# Side-chain swaps in a nanobody designed against autophagy-related protein 8B

The target was autophagy-related protein 8B from land plants: MAKSSFKLDHTLERRQAEANRIREKYSDRIPVIVEKAERSDIPDIDKKKYLVPADLTVGQFVYVVRKRIKLSPEKAIFIFVKNTLPPTAALMSAIYEENKDEDGFLYMTYSGENTFGLL

The starting binder was a nanobody (VHH): EVQLVESGGGLVQPGGSLRLSCAASGFTFSSYTIAWFRQAPGKEREFVAESSKDWAPMYGASVVGRFTMSRDDSKNTVYLQMNSLRAEDTAVYYCAAHDDGSGTNRYDYWGQGTLVTVSS

Predicted complex (target, then binder):
């Protein structure tokens, strides 16, 4: 499986240091990395780093990502955490605590297809 | 000196739209997080939206999906597009700036505010 490009561009030590500083400085925010899954036809995202209010739901955050990639209203988007679709009603804070990486970031991937583990 | 000036407030019907502007001077825009907050009478100040150089724009839970923040670095201006307005959006809207290089998340500079009234 190809690794996250953010992880490839930054050492673990630097990623940990950044996540720690962010969590200390912004205790009510969650540091999230959003990247496109493979070579999907879905448009690229122009910003990978999201400092997400802890009280947003997954569904609310998916809407933010959808708007960043300027996806047409009729097109589907799926956002995965560790290859699983998180519940849209779950709080981002809950997803973070259960799924944060060893570096302190939450990693999410988006795709135009719901192909992870379902097909 | 850092100065922030909001504009674009006014009276609008429910379901309507408004676009707020915040013009900034006295600092390099790209090194600051610029945010919108709002405060209705008798209520605590509420986070609305923010924009920074390194992080994607983000929104408070009460406005996500209806409000969009953008910035124009050439004009040192941020915008808040407010759609599908509701009576509960009635508030004074403040623009605020936070130096990304500081060790705190305090917003040290605040505008005077612009009033948005959504009539029911």
């Amino acid at each position: 499986m190809a690794k996250s490009s953010f992880k490839l561009d930054h050492t673990l030590e630097r990623r940990q240091a950044e996540a720690n500083r962010i969590r200390e400085k912004y205790s009510d925010r969650i540091p999230v990395i959003v990247e496109k899954a493979e070579r999907s036809d879905i448009p690229d995202i122009d910003k990978k780093k999201y400092l997400v209010p802890a009280d947003l739901t997954v569904g609310q955050f998916v809407y933010v990502v959808r708007k960043r990639i300027k996806l047409s209203p009729e097109k589907a988007i799926f956002i995965f955490v560790k290859n699983t679709l998180p519940p849209t009603a779950a709080l981002m804070s809950a997803i973070y605590e259960e799924n944060k990486d060893e570096d302190g970031f939450l990693y999410m991937t988006y795709s135009g297809e719901n192909t992870f583990g379902l097909l | 000196e850092v100065q922030l000036v909001e504009s674009g407030g006014g009276l609008v019907q429910p379901g309507g739209s408004l676009r707020l502007s915040c013009a900034a001077s006295g600092f390099t825009f790209s090194s600051y997080t610029i945010a919108w907050f709002r405060q209705a009478p008798g209520k605590e100040r509420e986070f609305v939206a923010e924009s920074s150089k390194d992080w994607a724009p983000m929104y408070g839970a009460s406005v996500v999906g209806r409000f969009t923040m953008s910035r124009d670095d050439s004009k040192n201006t941020v915008y808040l597009q407010m759609n599908s307005l509701r009576a509960e959006d009635t508030a004074v809207y403040y623009c605020a700036a936070h130096d990304d290089g500081s060790g705190t998340n305090r917003y040290d500079y605040w505008g005077q505010g612009t009033l948005v009234t959504v009539s029911s």

The target site centered on the strand residues Lys49 to Pro53, flanked by Ile22, Lys25, Tyr26 and Arg29 on one side and the helical stretch from Gln60 to Arg68 on the other. The nanobody's second complementarity-determining region (CDR2) lay along the strand, CDR3 reached target Lys25 and Tyr26, and framework residues met the site's edges. Numbering is sequential along each chain and follows no antibody scheme.

All structures and outcomes described here were predicted computationally, and none was tested at the bench. Each candidate was made from, and compared with, the best design up to that point, called the working design.

## 1. Tyr59 to Phe

Swapping binder tyrosine 59 to phenylalanine was computed to be neutral, so the starting sequence remained the working design. Tyr59 had only grazed target Pro53, Leu56 and Val64, and phenylalanine still brushed the first two. Neither the missing hydroxyl nor a lost backbone hydrogen bond between binder Ala61 and target Gln60 appeared to matter much.

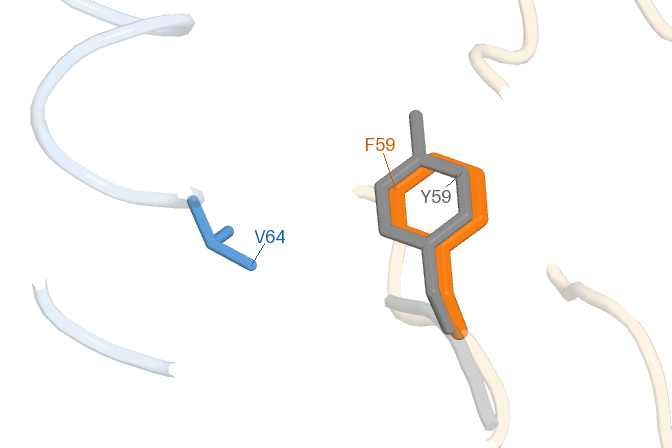
Binder Tyr59 to Phe near target Val64, with the old side chain gray, the new one orange and the target blue. Each close-up shows one of several predicted models, with close polar atoms joined by dashes; a bond that most other predictions lack is treated as absent in the text.

## 2. Ala56 to Glu

Changing binder alanine 56 to glutamate was computed to be strongly unfavorable. Ala56 had rested against target Tyr50 and shared a main-chain hydrogen bond with target Lys49, whereas the candidate could not be placed reliably. Such close backbone pairing probably left little room for a longer side chain.

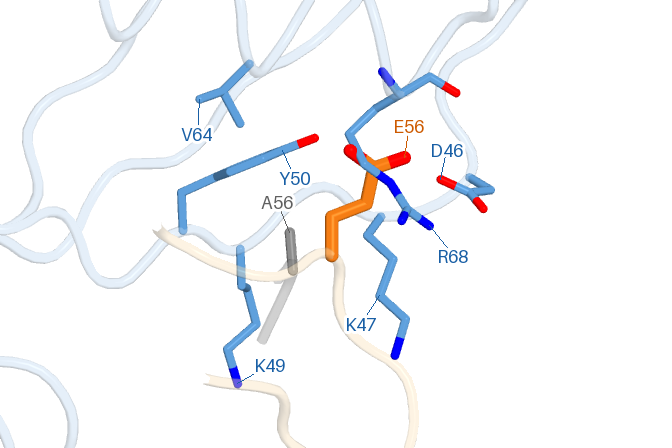
Binder Ala56 to Glu, overlaid on the earlier pose among target Lys47, Lys49, Tyr50 and Arg68.

## 3. Asp54 to Arg and Trp55 to Tyr

This candidate changed binder aspartate 54 to arginine and tryptophan 55 to tyrosine, and was computed to be highly unfavorable. No dependable binding mode emerged. Trp55 had nestled among target Ile22, Pro31, Lys49, Tyr50 and Leu51, while Asp54 had skirted target Lys47 and Lys49. A smaller ring may have underfilled the pocket, or arginine may have repelled the lysines; the two effects could not be separated.

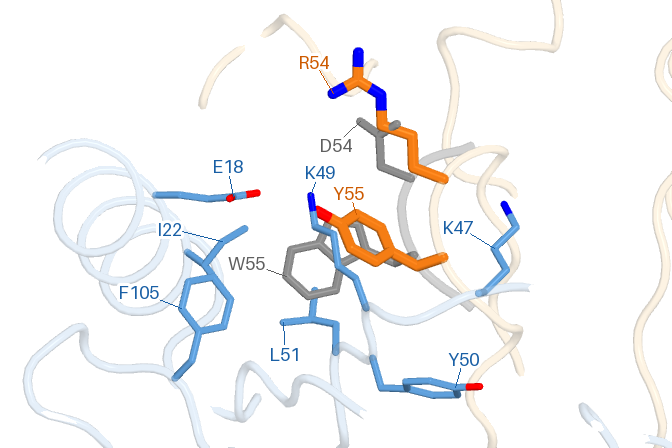
Binder Asp54 to Arg and Trp55 to Tyr, overlaid on the earlier pose near target Ile22, Lys47, Lys49 and Leu51.

## 4. Glu50 to Trp and Trp55 to Lys

Together, the binder swaps glutamate 50 to tryptophan and tryptophan 55 to lysine were computed to be strongly unfavorable. The candidate, whose placement was uncertain, lacked both the carboxylate that had paired with target Arg29 and the ring that had lain against target Ile22 and Leu51. Burying lysine among nonpolar groups is generally costly, but either swap could have been responsible.

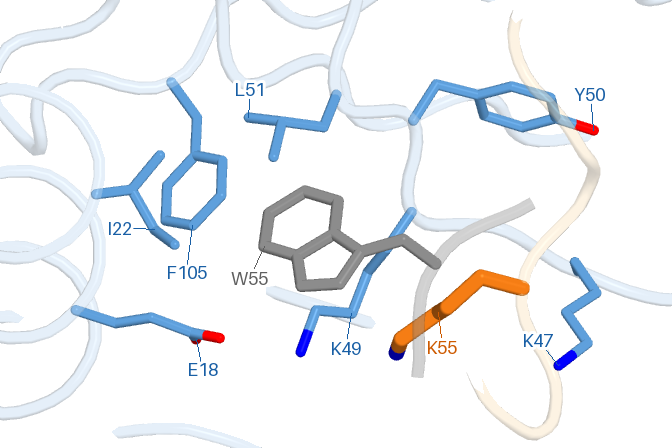
Binder Trp55 to Lys, overlaid on the earlier pose beside target Ile22, Lys49, Leu51 and Phe105.

## 5. Tyr59 to Ile

Converting binder tyrosine 59 to isoleucine was computed to be very unfavorable. The complex was no longer confidently predicted, which the tyrosine's faint target contacts did not explain. Since phenylalanine had been tolerated, an aromatic ring here may have supported the nanobody's own structure around CDR2.

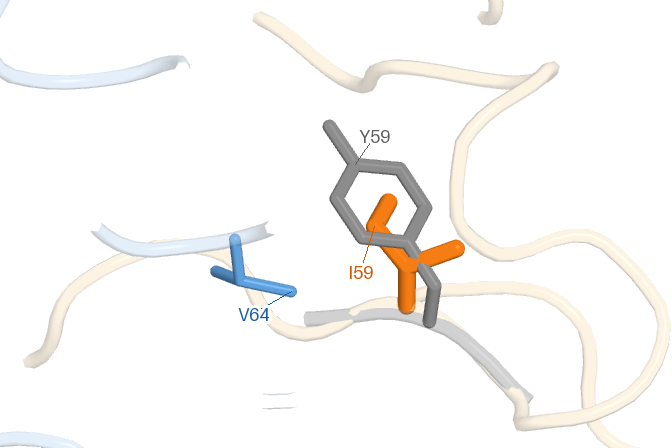
Binder Tyr59 to Ile, shown with target Val64.

## 6. Pro57 to Glu

The swap of binder proline 57 to glutamate was computed to be favorable, and this candidate became the working design. Proline had simply leaned on target Arg68, whereas glutamate formed a salt bridge with it, the likely source of the gain. Binder Ala56 also came against that arginine, and binder Thr68 gained a hydrogen bond to target Lys67. A backbone hydrogen bond between binder Lys53 and target Lys47 was lost.

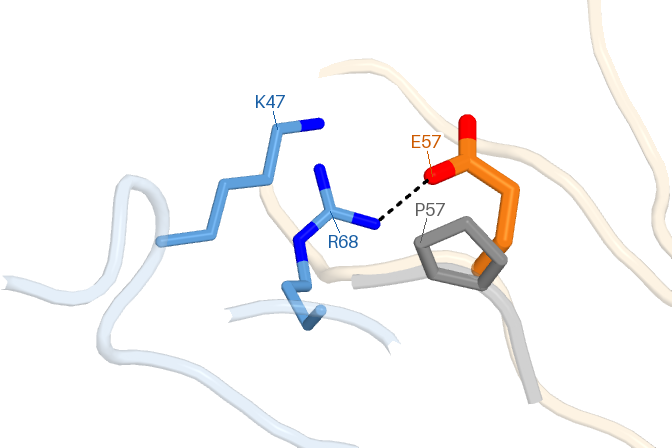
Binder Pro57 to Glu beside target Lys47 and Arg68.

## 7. His98 to Asn and Ser102 to Asn

Changing binder histidine 98 to asparagine and serine 102 to asparagine was computed to be neutral, and neither swap was kept. Asn98 preserved the hydrogen bond to target Tyr26 but not that to target Lys25, which also lost its bonds to binder positions 100, 102 and 105. These exposed polar contacts may have been worth little, or were offset by new framework packing against target Pro53 and Asp55.

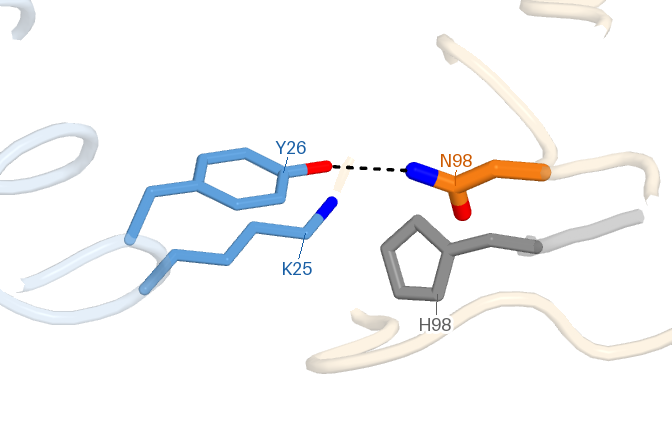
Binder His98 to Asn next to target Lys25 and Tyr26.

## 8. Ala56 to Ile

A candidate taking binder alanine 56 to isoleucine was computed to be strongly unfavorable. In the working design, alanine had been enclosed by target Lys47, Tyr50 and Arg68; with isoleucine, no convincing complex was found. A charged and a nonpolar replacement had now fared alike, suggesting that size was the constraint.

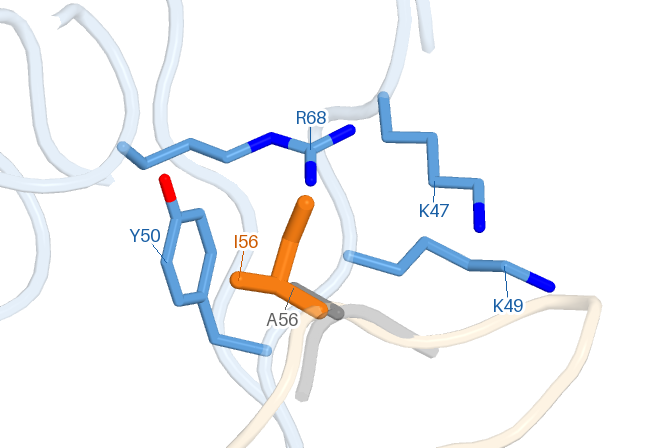
Binder Ala56 to Ile amid target Lys47, Lys49, Tyr50 and Arg68.

## 9. Asp54 to Glu and Asp100 to Glu

Lengthening binder aspartate 54 to glutamate and aspartate 100 to glutamate was computed to make little difference, and the working design stood. Glu54 reached target Lys49 to form a salt bridge but also approached the like charge of target Glu18, so attraction and repulsion may have canceled. Glu100 kept the backbone hydrogen bond to target Lys25. Elsewhere, CDR2 gained backbone bonds to target Lys47, while binder Trp55 lost its packing against target Pro31.

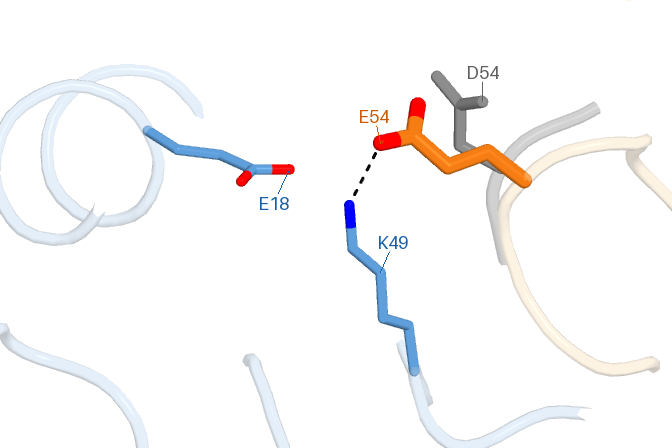
Binder Asp54 to Glu with target Glu18 and Lys49.

## 10. Glu50 to Gly and Asn105 to Asp

The combination of binder glutamate 50 to glycine and asparagine 105 to aspartate was computed to be highly unfavorable. Glycine forfeited the salt bridge to target Arg29. Asp105 still touched target Lys25, but no longer bonded to its backbone or lay against target Tyr26. Similar CDR3 losses had been tolerated in candidate 7, making the missing salt bridge the likelier cause, although neither swap was tried alone.

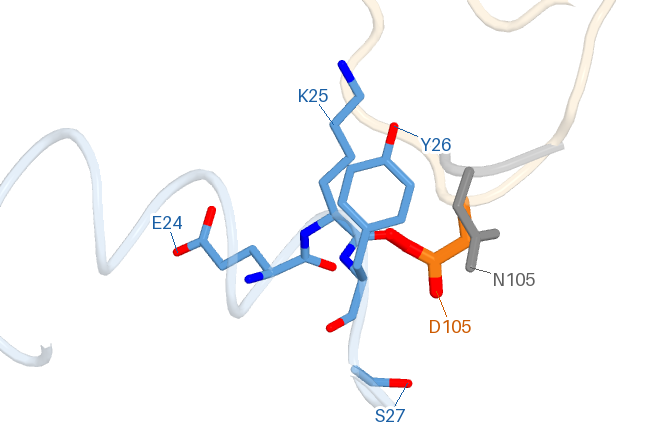
Binder Asn105 to Asp alongside target Glu24, Lys25, Tyr26 and Ser27.

## 11. Glu57 to Val

Swapping binder glutamate 57 to valine was computed to be strongly unfavorable. The salt bridge gave way to glancing contacts with target Val64 and Arg68, and the binder's neighboring Ala56 and Met58 lost packing against target Arg68 and Tyr50, respectively. Beyond removing the charge, the short, branched side chain may have disturbed the seating of CDR2.

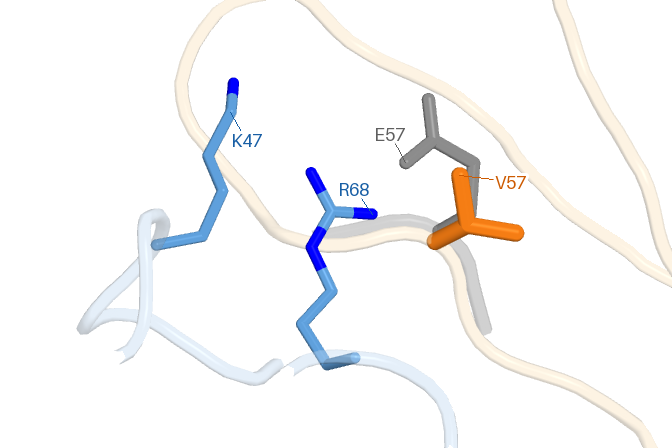
Binder Glu57 to Val near target Lys47 and Arg68.

## 12. Glu57 to Gln

The change of binder glutamate 57 to glutamine was computed to be unfavorable, though less so than valine. Glutamine only skimmed target Val64 and Arg68, and binder His98 lost its hold on target Lys25. Because glutamine has nearly the shape of glutamate without its charge, the comparison pointed to charge as the useful property. Glu57 was retained.

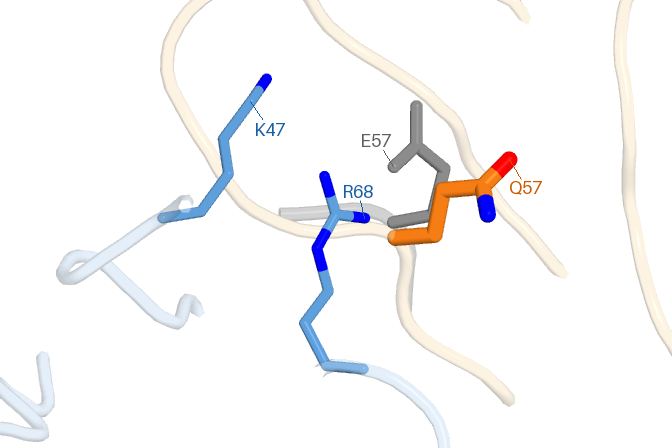
Binder Glu57 to Gln, drawn with target Lys47 and Arg68.

## 13. Met58 to Leu and Thr104 to Tyr

Changing binder methionine 58 to leucine along with threonine 104 to tyrosine was computed to be very unfavorable. The candidate had no trustworthy position on the target. Met58 had fitted against target Tyr50, Val52 and Pro53, whereas Thr104 had scarcely reached target Lys25. Branched leucine may have suited that hollow less well than flexible methionine, but the bulky tyrosine could also have interfered.

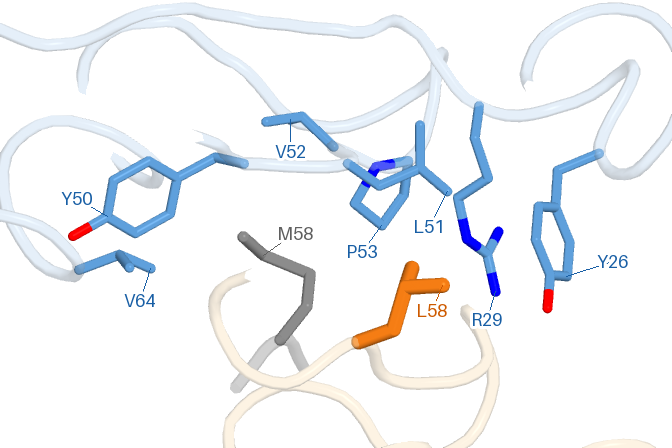
Binder Met58 to Leu among target Tyr50, Val52, Pro53 and Val64.

## 14. Asp99 to Arg and Gly101 to Ser

The binder swaps aspartate 99 to arginine and glycine 101 to serine were jointly computed to be favorable, and both entered the working design. Their own contacts did not explain this: before and after, position 99 grazed target Lys25 and position 101 made no lasting contact. Binder Ser52 and Lys53 gained backbone hydrogen bonds to target Lys47, binder His98 shifted its packing from target Lys25 to Tyr26, and binder Asn105 lost its hydrogen bond. An indirect effect on loop shape was plausible, with neither swap separately creditable.

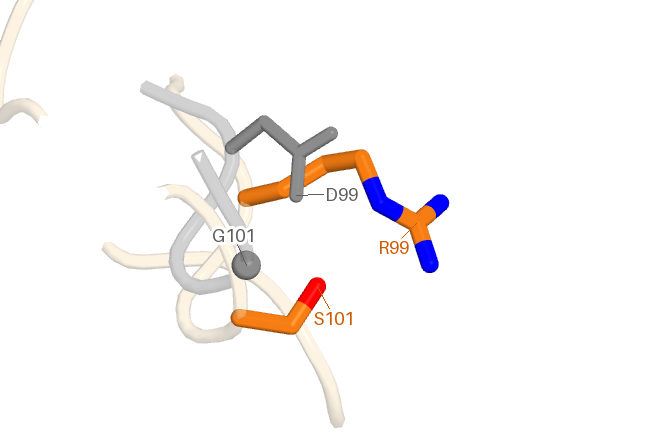
Binder Asp99 to Arg and Gly101 to Ser, with no target residue near enough to draw.

## 15. Thr104 to Asp

Converting binder threonine 104 to aspartate was computed to be neutral, and the swap was not adopted. Both residues made only marginal contact with target Lys25. The added carboxylate formed no salt bridge, suggesting that mere proximity to a lysine was not enough.

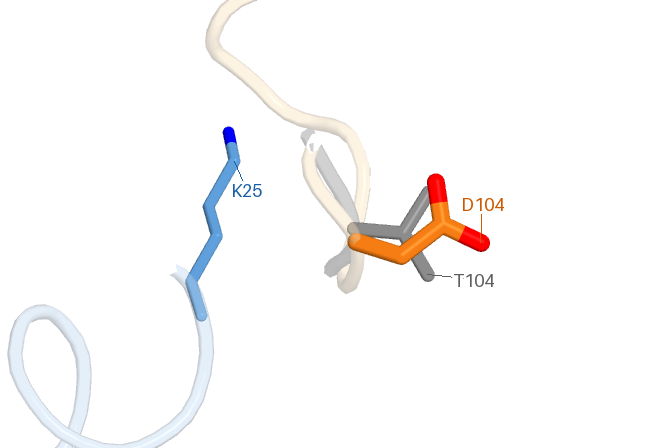
Binder Thr104 to Asp near target Lys25.

## 16. His98 to Leu

A swap of binder histidine 98 to leucine was computed to have no appreciable effect, so histidine stayed. Its hydrogen bond and packing with target Tyr26 were replaced by light touches on target Lys25 and Tyr26. As with candidate 7, this edge of the interface seemed forgiving.

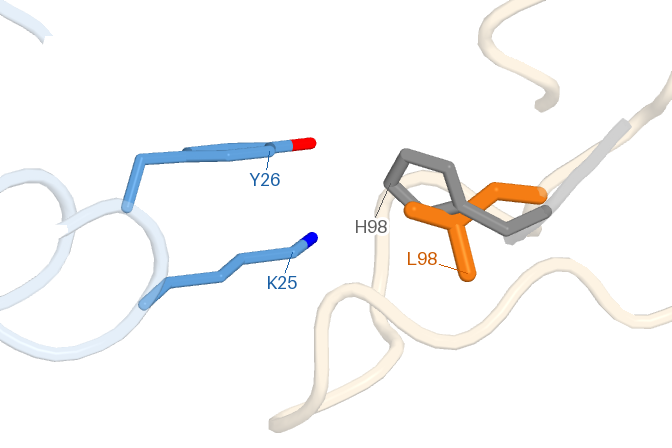
Binder His98 to Leu beside target Lys25 and Tyr26.

## 17. Glu50 to Asp

Shortening binder glutamate 50 to aspartate was computed to be favorable, and the swap was carried forward. Both acids formed a salt bridge with target Arg29, so the contacts alone did not account for the gain. With one fewer rotatable bond, aspartate may have held the same charge in place at a lower cost in flexibility.

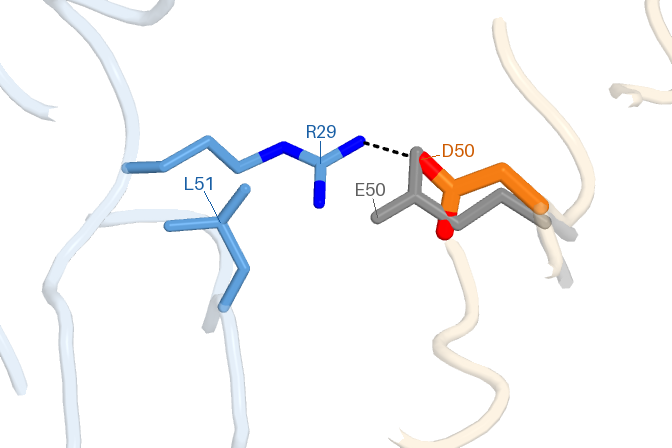
Binder Glu50 to Asp with target Arg29 and Leu51.

## The resulting design and the target's preferences

Candidate 17 was the best design overall: EVQLVESGGGLVQPGGSLRLSCAASGFTFSSYTIAWFRQAPGKEREFVADSSKDWAEMYGASVVGRFTMSRDDSKNTVYLQMNSLRAEDTAVYYCAAHRDSSGTNRYDYWGQGTLVTVSS

It carried glutamate 50 to aspartate, proline 57 to glutamate, aspartate 99 to arginine and glycine 101 to serine. It was computed to be far more favorable than the starting nanobody, and its interface was predicted with confidence.

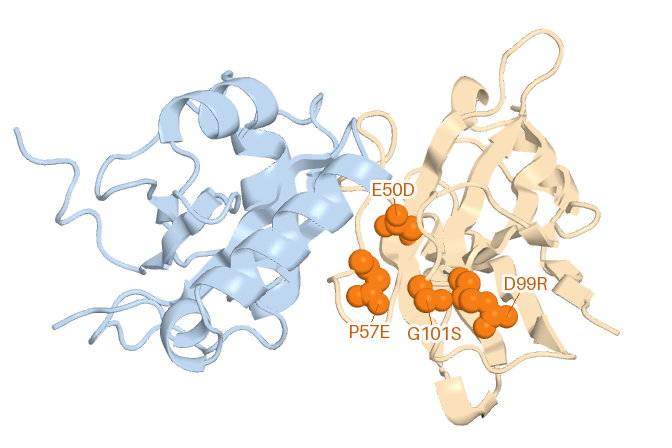
The final complex, with the target pale blue, the binder pale orange and side chains that differ from the start as orange spheres.

The predictions favored an interface carried by CDR2, with a nonpolar center. Binder Trp55 placed a large aromatic ring against target Ile22, Pro31, Leu51 and Phe105, while binder Met58 laid a flexible chain against target Tyr50, Val52, Pro53 and Phe61. Both seemed worth preserving, although each was changed only alongside another residue. Between them, binder position 56 favored a small side chain where its backbone paired with target Lys49, and nearby position 59 favored an aromatic ring.

Around that center, the predictions favored acids that engaged the target's arginines: binder Asp50 for target Arg29 and binder Glu57 for target Arg68. CDR3 was more permissive, and Arg99 with Ser101 helped as a pair for unclear reasons. The changes to avoid, on this computed evidence, were added bulk at binder position 56, loss of the negative charge at 57 and probably at 50, and loss of the ring at 59.